A nanobody against a VOC domain-containing protein

A tryptophan, the largest of the side chains, sat in a loop at this site on the target, a VOC domain-containing protein. Near it, a patch of strands offered aromatic, charged and methionine side chains to the binder, a nanobody of 119 residues. All structures and all rises or falls in binding described here were computed, and none was checked by measurement.

Target sequence: MPFKPAGYTTVSPYLIVDGASRTIDFLTRVLGATELRRFPDGQGKLMHSEVRIGDTVVMIADGAEGWPPIPAHVHVYVEDVDATFKLALESGATAVQEPTKKDDPDKRGGIKDAGGTTWWIATKVE

Starting nanobody: QVQLVESGGGLVQAGGSLRLSCAASGYTGEIFIMGWYRQAPGKERELVAGINLSYGIAYYADSVKGRFTISRDNAKNTVYLQMNSLKPEDTAVYYCAATGREDSDNKYWGQGTQVTVSS

Predicted complex (target, then binder):
């Protein structure tokens, strides 16, 4: 028997956020996420959810007592960092860093979503 | 198939306490989330408390926070709902529910147990 389900990466971020449904909507619009499942509490929060971004499953839940929202940083490669950054701002994120090319092969920017997660978005340009 | 059996309901005066139990049987290895729902006459069924069995994270409806506590005994595949400071508004049929991780659209339900809180 395989030790993990098919279609899951060995490591998955588990984001504990303020507004898991809103986070899923943002990721769907901005990063092309596909929702896999959600477990709502019936009062607008999610006890657990999973989305796929590219080849990676990201797990998302609303904070709860003893399980507070925790700011996370996640790095993601995208085809066009400039387009993705612009769409993120149009979708309610705030800018952390404008897309910038430095000494490494990546053009990278940073945005913070409404749920508290900072997404470092990059395109390999070299 | 998973079967859920609730127990512990009854009649209690306002301010009192009850403890509900829900025992899961059958093929229970896939259960990921268990919870308690309630339905008062003329109202829709609503989540009262839920618990993720893998991580132990509990979620509560705002109306019961601080008064109700969900807990688990994974060795017995059983969850409990400790209900304190009961109010007449808590009167309802309480249902246990279970949802598997891999079949998240398929929820199993118990038969329900009546809780009646008199003023």
């Amino acid at each position: 028997m395989p030790f993990k389900p098919a279609g899951y990466t060995t490591v998955s971020p588990y984001l504990i956020v303020d507004g898991a449904s809103r986070t899923i909507d943002f990721l769907t619009r901005v990063l092309g996420a596909t929702e896999l499942r959600r477990f709502p509490d019936g009062q607008g929060k999610l006890m657990h959810s999973e989305v796929r971004i590219g080849d990676t499953v990201v797990m998302i839940a609303d904070g709860a007592e003893g399980w507070p929202p925790i700011p996370a940083h996640v790095h993601v490669y995208v085809e066009d960092v400039d387009a993705t950054f612009k769409l993120a701002l149009e979708s309610g994120a705030t800018a952390v860093q404008e897309p910038t090319k430095k000494d490494d092969p990546d053009k990278r920017g940073g945005i913070k979503d409404a749920g508290g997660t900072t997404w470092w978005i990059a395109t390999k340009v070299e | 198939q998973v079967q859920l059996v609730e127990s512990g309901g009854g009649l209690v005066q306002a301010g009192g306490s009850l403890r509900l139990s829900c025992a899961a049987s059958g093929y229970t290895g896939e259960i990921f989330i268990m919870g308690w729902y309630r339905q008062a006459p003329g109202k829709e069924r609503e989540l009262v408390a839920g618990i993720n069995l893998s991580y132990g994270i509990a979620y509560y409806a705002d109306s019961v926070k601080g008064r109700f506590t969900i807990s688990r005994d994974n060795a017995k595949n059983t969850v409990y709902l400790q209900m304190n400071s009961l109010k007449p508004e808590d009167t309802a049929v309480y249902y246990c529910a279970a949802t598997g991780r891999e079949d998240s659209d398929n929820k199993y339900w118990g038969q329900g147990t009546q809780v009646t809180v008199s003023s």

Numbering runs sequentially along each chain, without an antibody scheme. At the start, the binder's F32 and I33 in CDR1, and T99 and S104 in CDR3, gathered around target F39. In CDR2, Y55 lay against target Y14, I57 against the tryptophan, W67, and Y59 against M47 and A64. Each variant was made from the running best and compared with it.

The first variant changed G to D at position 29, a CDR1 glycine without steady target contact. Predicted affinity stayed about level, and the starting design remained the running best. The aspartate found no partner either.

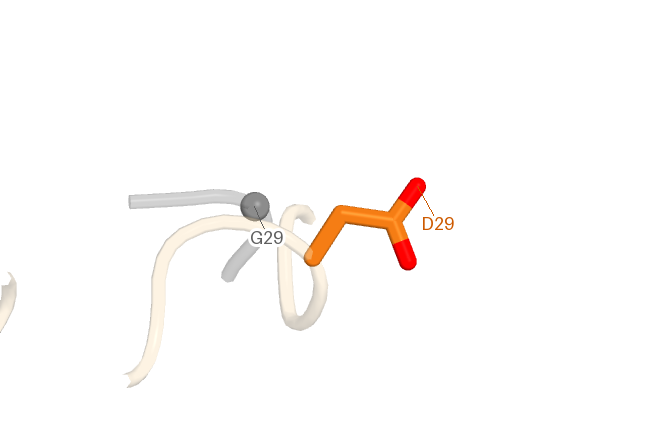
G to D at position 29, with no target residue near enough to draw; close-ups show old side chains in gray, new ones in orange and target residues in blue. The close-ups each come from a single predicted structure, whose polar contacts are dashed; some don't hold up in repeat predictions, and the text doesn't count them.

Next came I to V at position 57, where the isoleucine rested on target W67. The calculation favored this variant, which became the running best. Valine kept the contact, although binder Y59 lost a hydrogen bond to the backbone of target M47. The shorter side chain may have fitted more comfortably beside the tryptophan, but the contacts alone did not explain the gain.

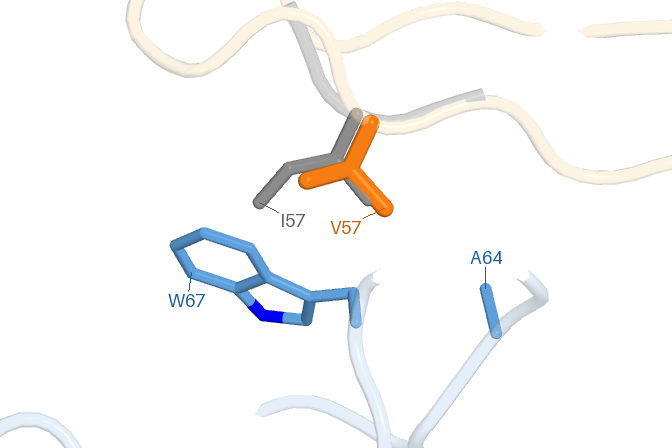
I to V at position 57, with target A64 and W67.

One variant paired I to V at position 31 with R to Y at position 101. I31 had no steady contact, while R101 in CDR3 formed a salt bridge with target E50 and a backbone hydrogen bond to target R37. Predicted affinity rose, and both substitutions were carried forward. V31 stayed out of contact. Y101 kept the backbone bond, packed against R37 and E50, and hydrogen-bonded to E50. A tyrosine can cover the stems of charged side chains without bringing a positive charge near R37, which made it the likelier contributor, though neither substitution was tested alone.

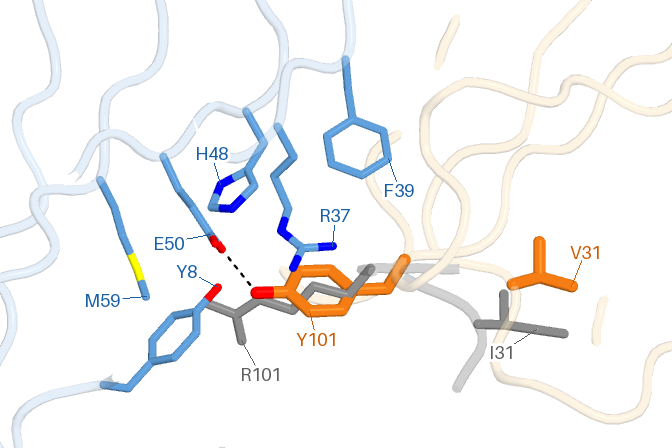
R to Y at position 101 and I to V at position 31, with target Y8, R37, F39, H48, E50 and M59.

In CDR2, I to V at position 51 was combined with Y to V at position 59. I51 only grazed target M47, whereas Y59 lay across M47, D62 and A64 and hydrogen-bonded to the D62 backbone. The calculation disfavored the pair, and it was dropped. V51 still grazed M47, and V59 retained only M47. Losing the tyrosine's reach and hydroxyl was the probable cost, although the effects were not separated.

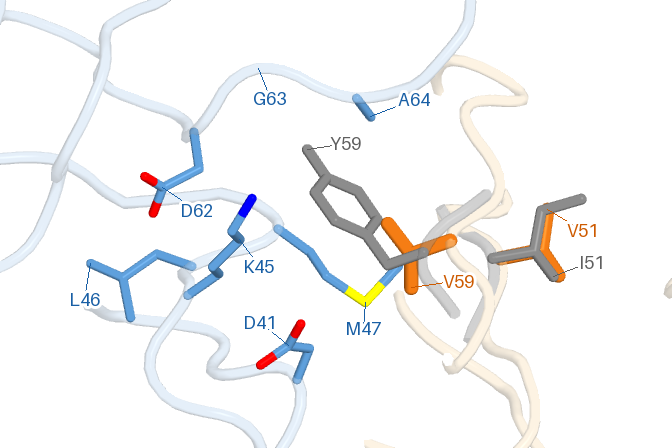
Y to V at position 59 and I to V at position 51, with target residues including M47, D62 and A64.

I to F at position 33 altered a side chain nestled against target F39 and M47. Predicted affinity fell sharply, so isoleucine stayed. The model could not place this variant with confidence; a rigid ring was perhaps too large for the space.

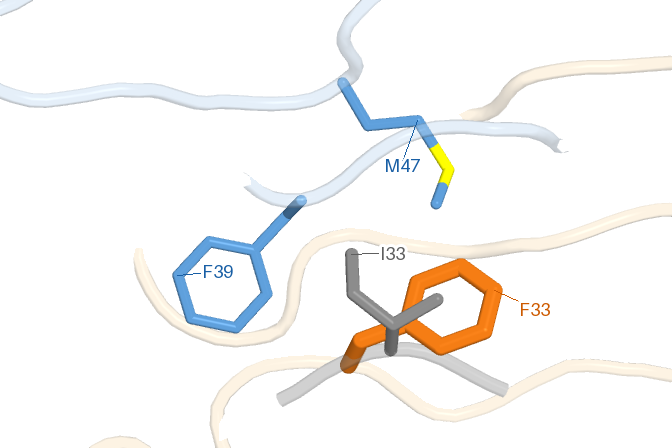
I to F at position 33, with target F39 and M47.

Its neighbor was changed from F to S at position 32, where the ring had met target F39 and H48. This variant was strongly disfavored by the calculation and discarded. No reliable binding arrangement emerged, plausibly because a small polar serine could not replace the packing between rings.

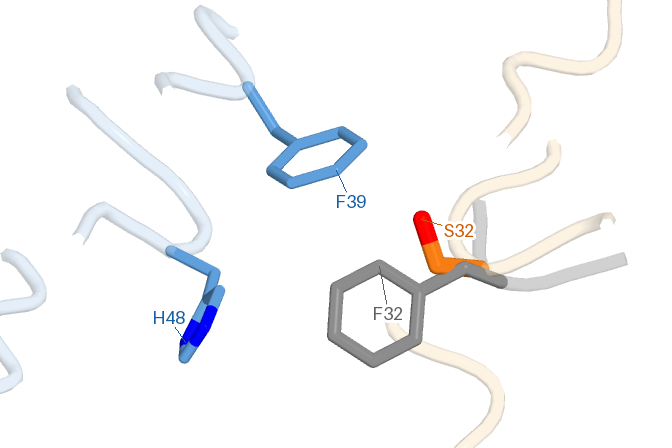
F to S at position 32, laid onto the earlier design's pose, with target F39 and H48.

N to L at position 52 replaced a CDR2 asparagine that only brushed target M47 and H48. Predicted affinity rose, making this the running best. Leucine packed against M47 and W67, and binder Y59 gained a hydrogen bond to W67. A nonpolar side chain of moderate size apparently suited the gap between methionine and tryptophan better than an amide.

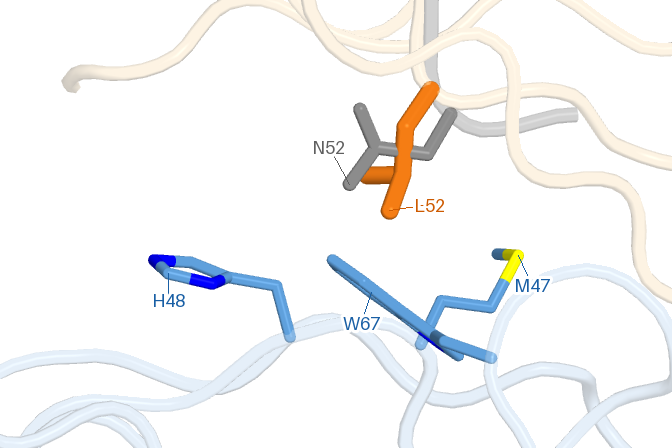
N to L at position 52, with target M47, H48 and W67.

E to D at position 30 shortened a CDR1 residue with no lasting hold on the target. The calculation was indifferent, and the running best stood. The aspartate likewise made no steady contact.

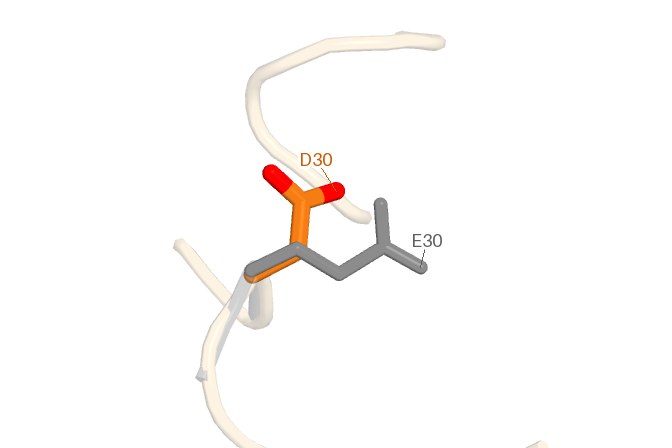
E to D at position 30, with no target residue near enough to draw.

L to Y at position 52 then replaced the leucine lying against target M47 and W67. Predicted affinity dropped steeply, and leucine was retained. The complex could not be modelled confidently, suggesting that a gap suited to leucine had no room for tyrosine.

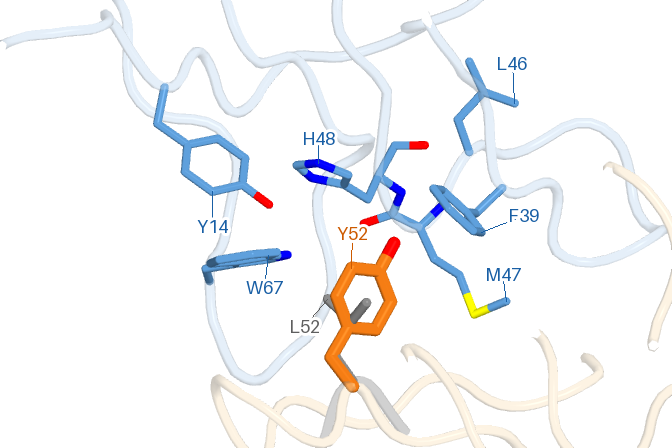
L to Y at position 52, laid onto the earlier design's pose, with target residues including M47, H48 and W67.

G to D at position 29 returned alongside S to P at position 104. The glycine had no steady partner, while the serine touched target F39 and hydrogen-bonded to the backbone of target R38. Predicted binding hardly moved, and neither was kept. D29 stayed free, and proline kept the F39 contact without the hydrogen bond, which therefore seemed dispensable.

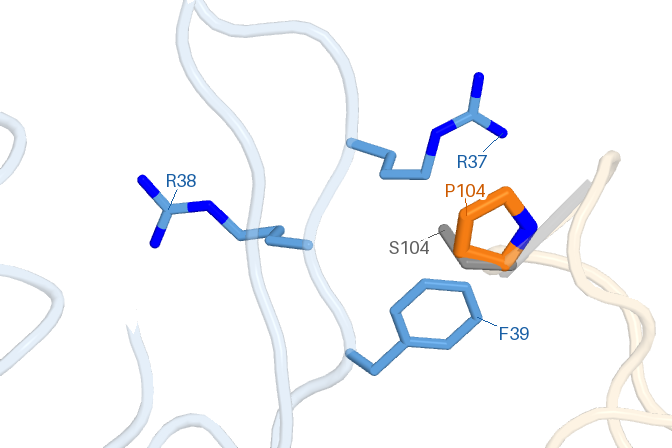
S to P at position 104, with target R37, R38 and F39.

V to Y at position 57 changed the valine resting on target W67. The calculation disfavored it heavily, and valine stayed. No trustworthy pose was found. Together with valine's advantage over isoleucine, this suggested that room here was limited.

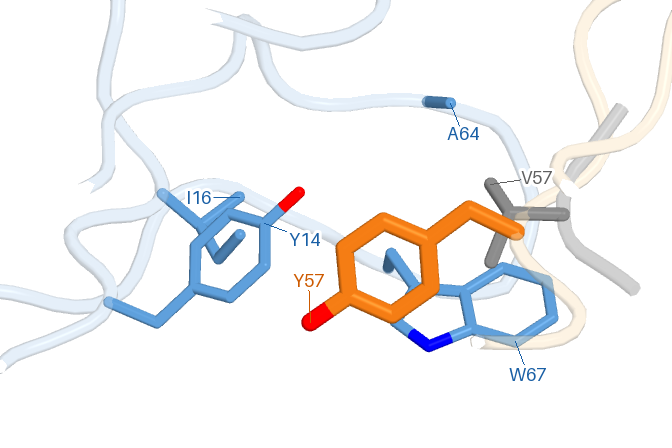
V to Y at position 57, with target Y14, I16, A64 and W67.

Another variant joined T to I at position 28, which lacked steady contact, with S to P at position 104, the serine beside target R38 and F39. Predicted affinity was essentially unchanged, as was the running best. I28 gained no partner, and proline again held only F39.

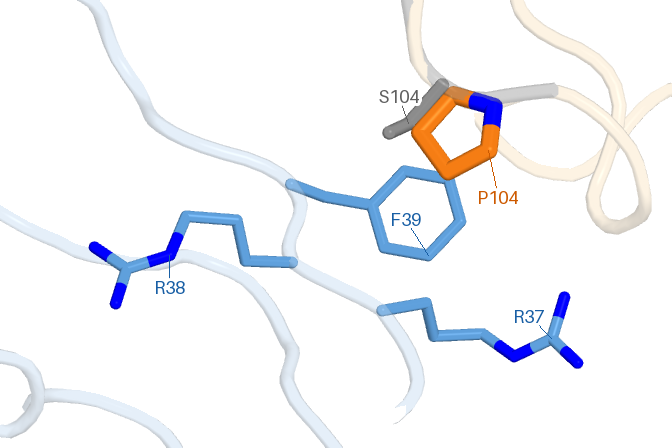
S to P at position 104, with target R37, R38 and F39.

G to Y at position 100 changed a CDR3 glycine that skimmed target F39. The calculation showed no real preference, so glycine remained. Even tyrosine only skimmed F39, probably because its side chain pointed away from the interface.

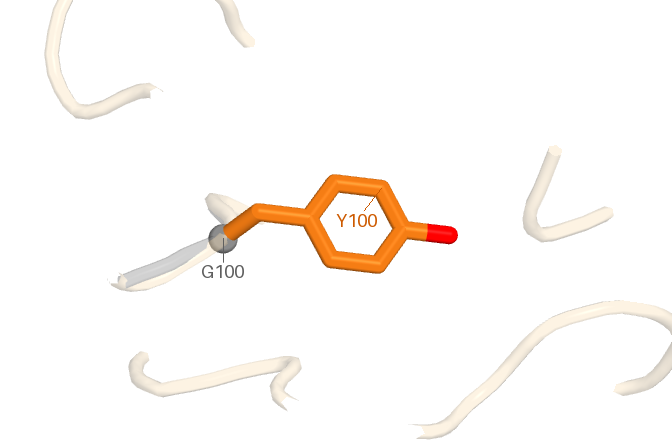
G to Y at position 100, with no target residue near enough to draw.

G to Y at position 100 was also combined with S to P at position 104, replacing the glycine near target F39 and the serine contacting R38 and F39. Predicted affinity held steady, and the pair was not adopted. Y100 remained marginal, while P104 kept the packing and gave up the hydrogen bond.

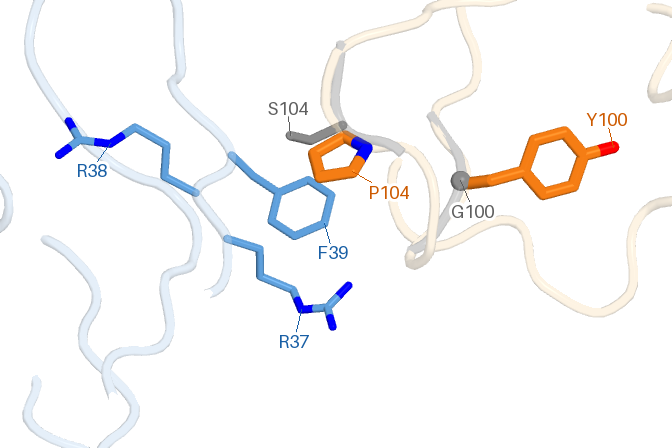
S to P at position 104 and G to Y at position 100, with target R37, R38 and F39.

F to L at position 32 revisited the ring against target F39 and H48. Predicted affinity fell a long way, and phenylalanine was kept. Leucine still touched both residues, but binder L52 lost target M47, and binder Y101 lost its packing and hydrogen bond with target E50. Taken with the serine result, this suggested that the ring helped seat the other loops, a job that nonpolar character alone could not do.

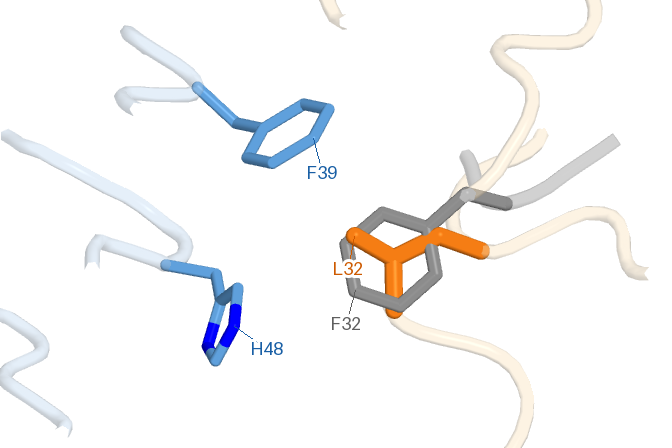
F to L at position 32, with target F39 and H48.

G to A at position 100 added a methyl group to the glycine at the edge of target F39. The calculation rated it about equal, and the running best was unchanged. Alanine, like tyrosine, made only glancing contact.

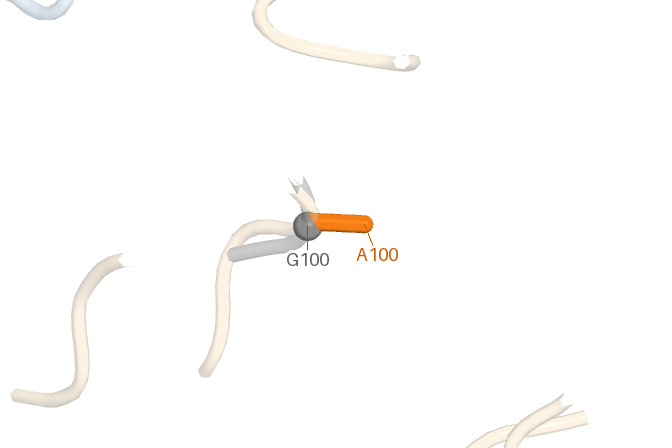
G to A at position 100, with no target residue near enough to draw.

E to D at position 102, where the glutamate scarcely reached target R37, came with S to P at position 104, next to target R38 and F39. Predicted affinity stayed about the same, and neither was carried forward. D102 formed a salt bridge with R37, and P104 kept only F39. Exposed salt bridges often gain little because water competes for both charges, which may have applied here.

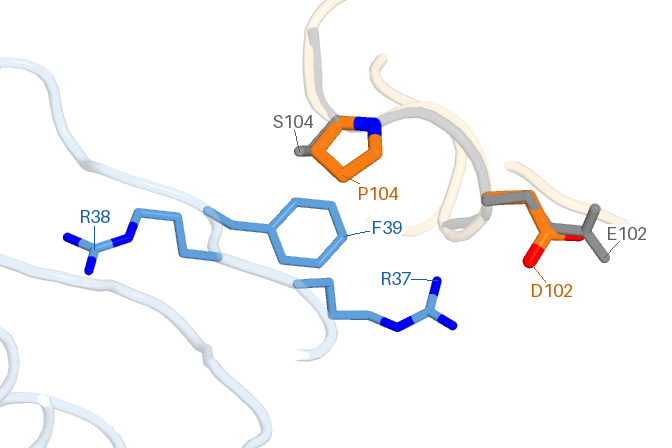
S to P at position 104 and E to D at position 102, with target R37, R38 and F39.

The overall best carried I to V at positions 31 and 57, N to L at position 52 and R to Y at position 101. The calculation favored it strongly over the start, and its modelled interface was confident.

Final nanobody: QVQLVESGGGLVQAGGSLRLSCAASGYTGEVFIMGWYRQAPGKERELVAGILLSYGVAYYADSVKGRFTISRDNAKNTVYLQMNSLKPEDTAVYYCAATGYEDSDNKYWGQGTQVTVSS

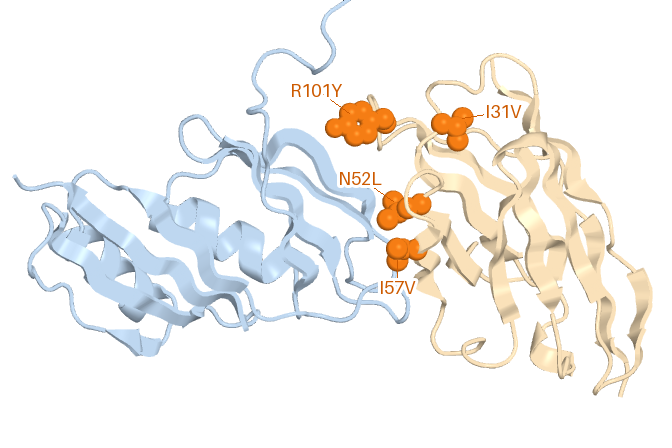
The final complex, with the target in pale blue, the binder in pale orange and side chains that differ from the start as orange spheres.

The predictions favored a binder that fitted closely around target F39, H48, M47 and W67. That meant phenylalanine at binder position 32 and compact aliphatic side chains nearby: isoleucine at 33, leucine at 52 and valine at 57. Tyrosines appeared to suit the more polar margins, with binder Y59 reaching target D62 and W67, and binder Y101 hydrogen-bonding to target Y8, R37 and E50, though both were judged only in paired substitutions. The changes tried at binder positions 28, 29, 30, 100, 102 and 104 made little predicted difference. The calculations argued against aromatic rings at 33, 52 and 57, against shrinking the residue at 32, and probably against shrinking the one at 59.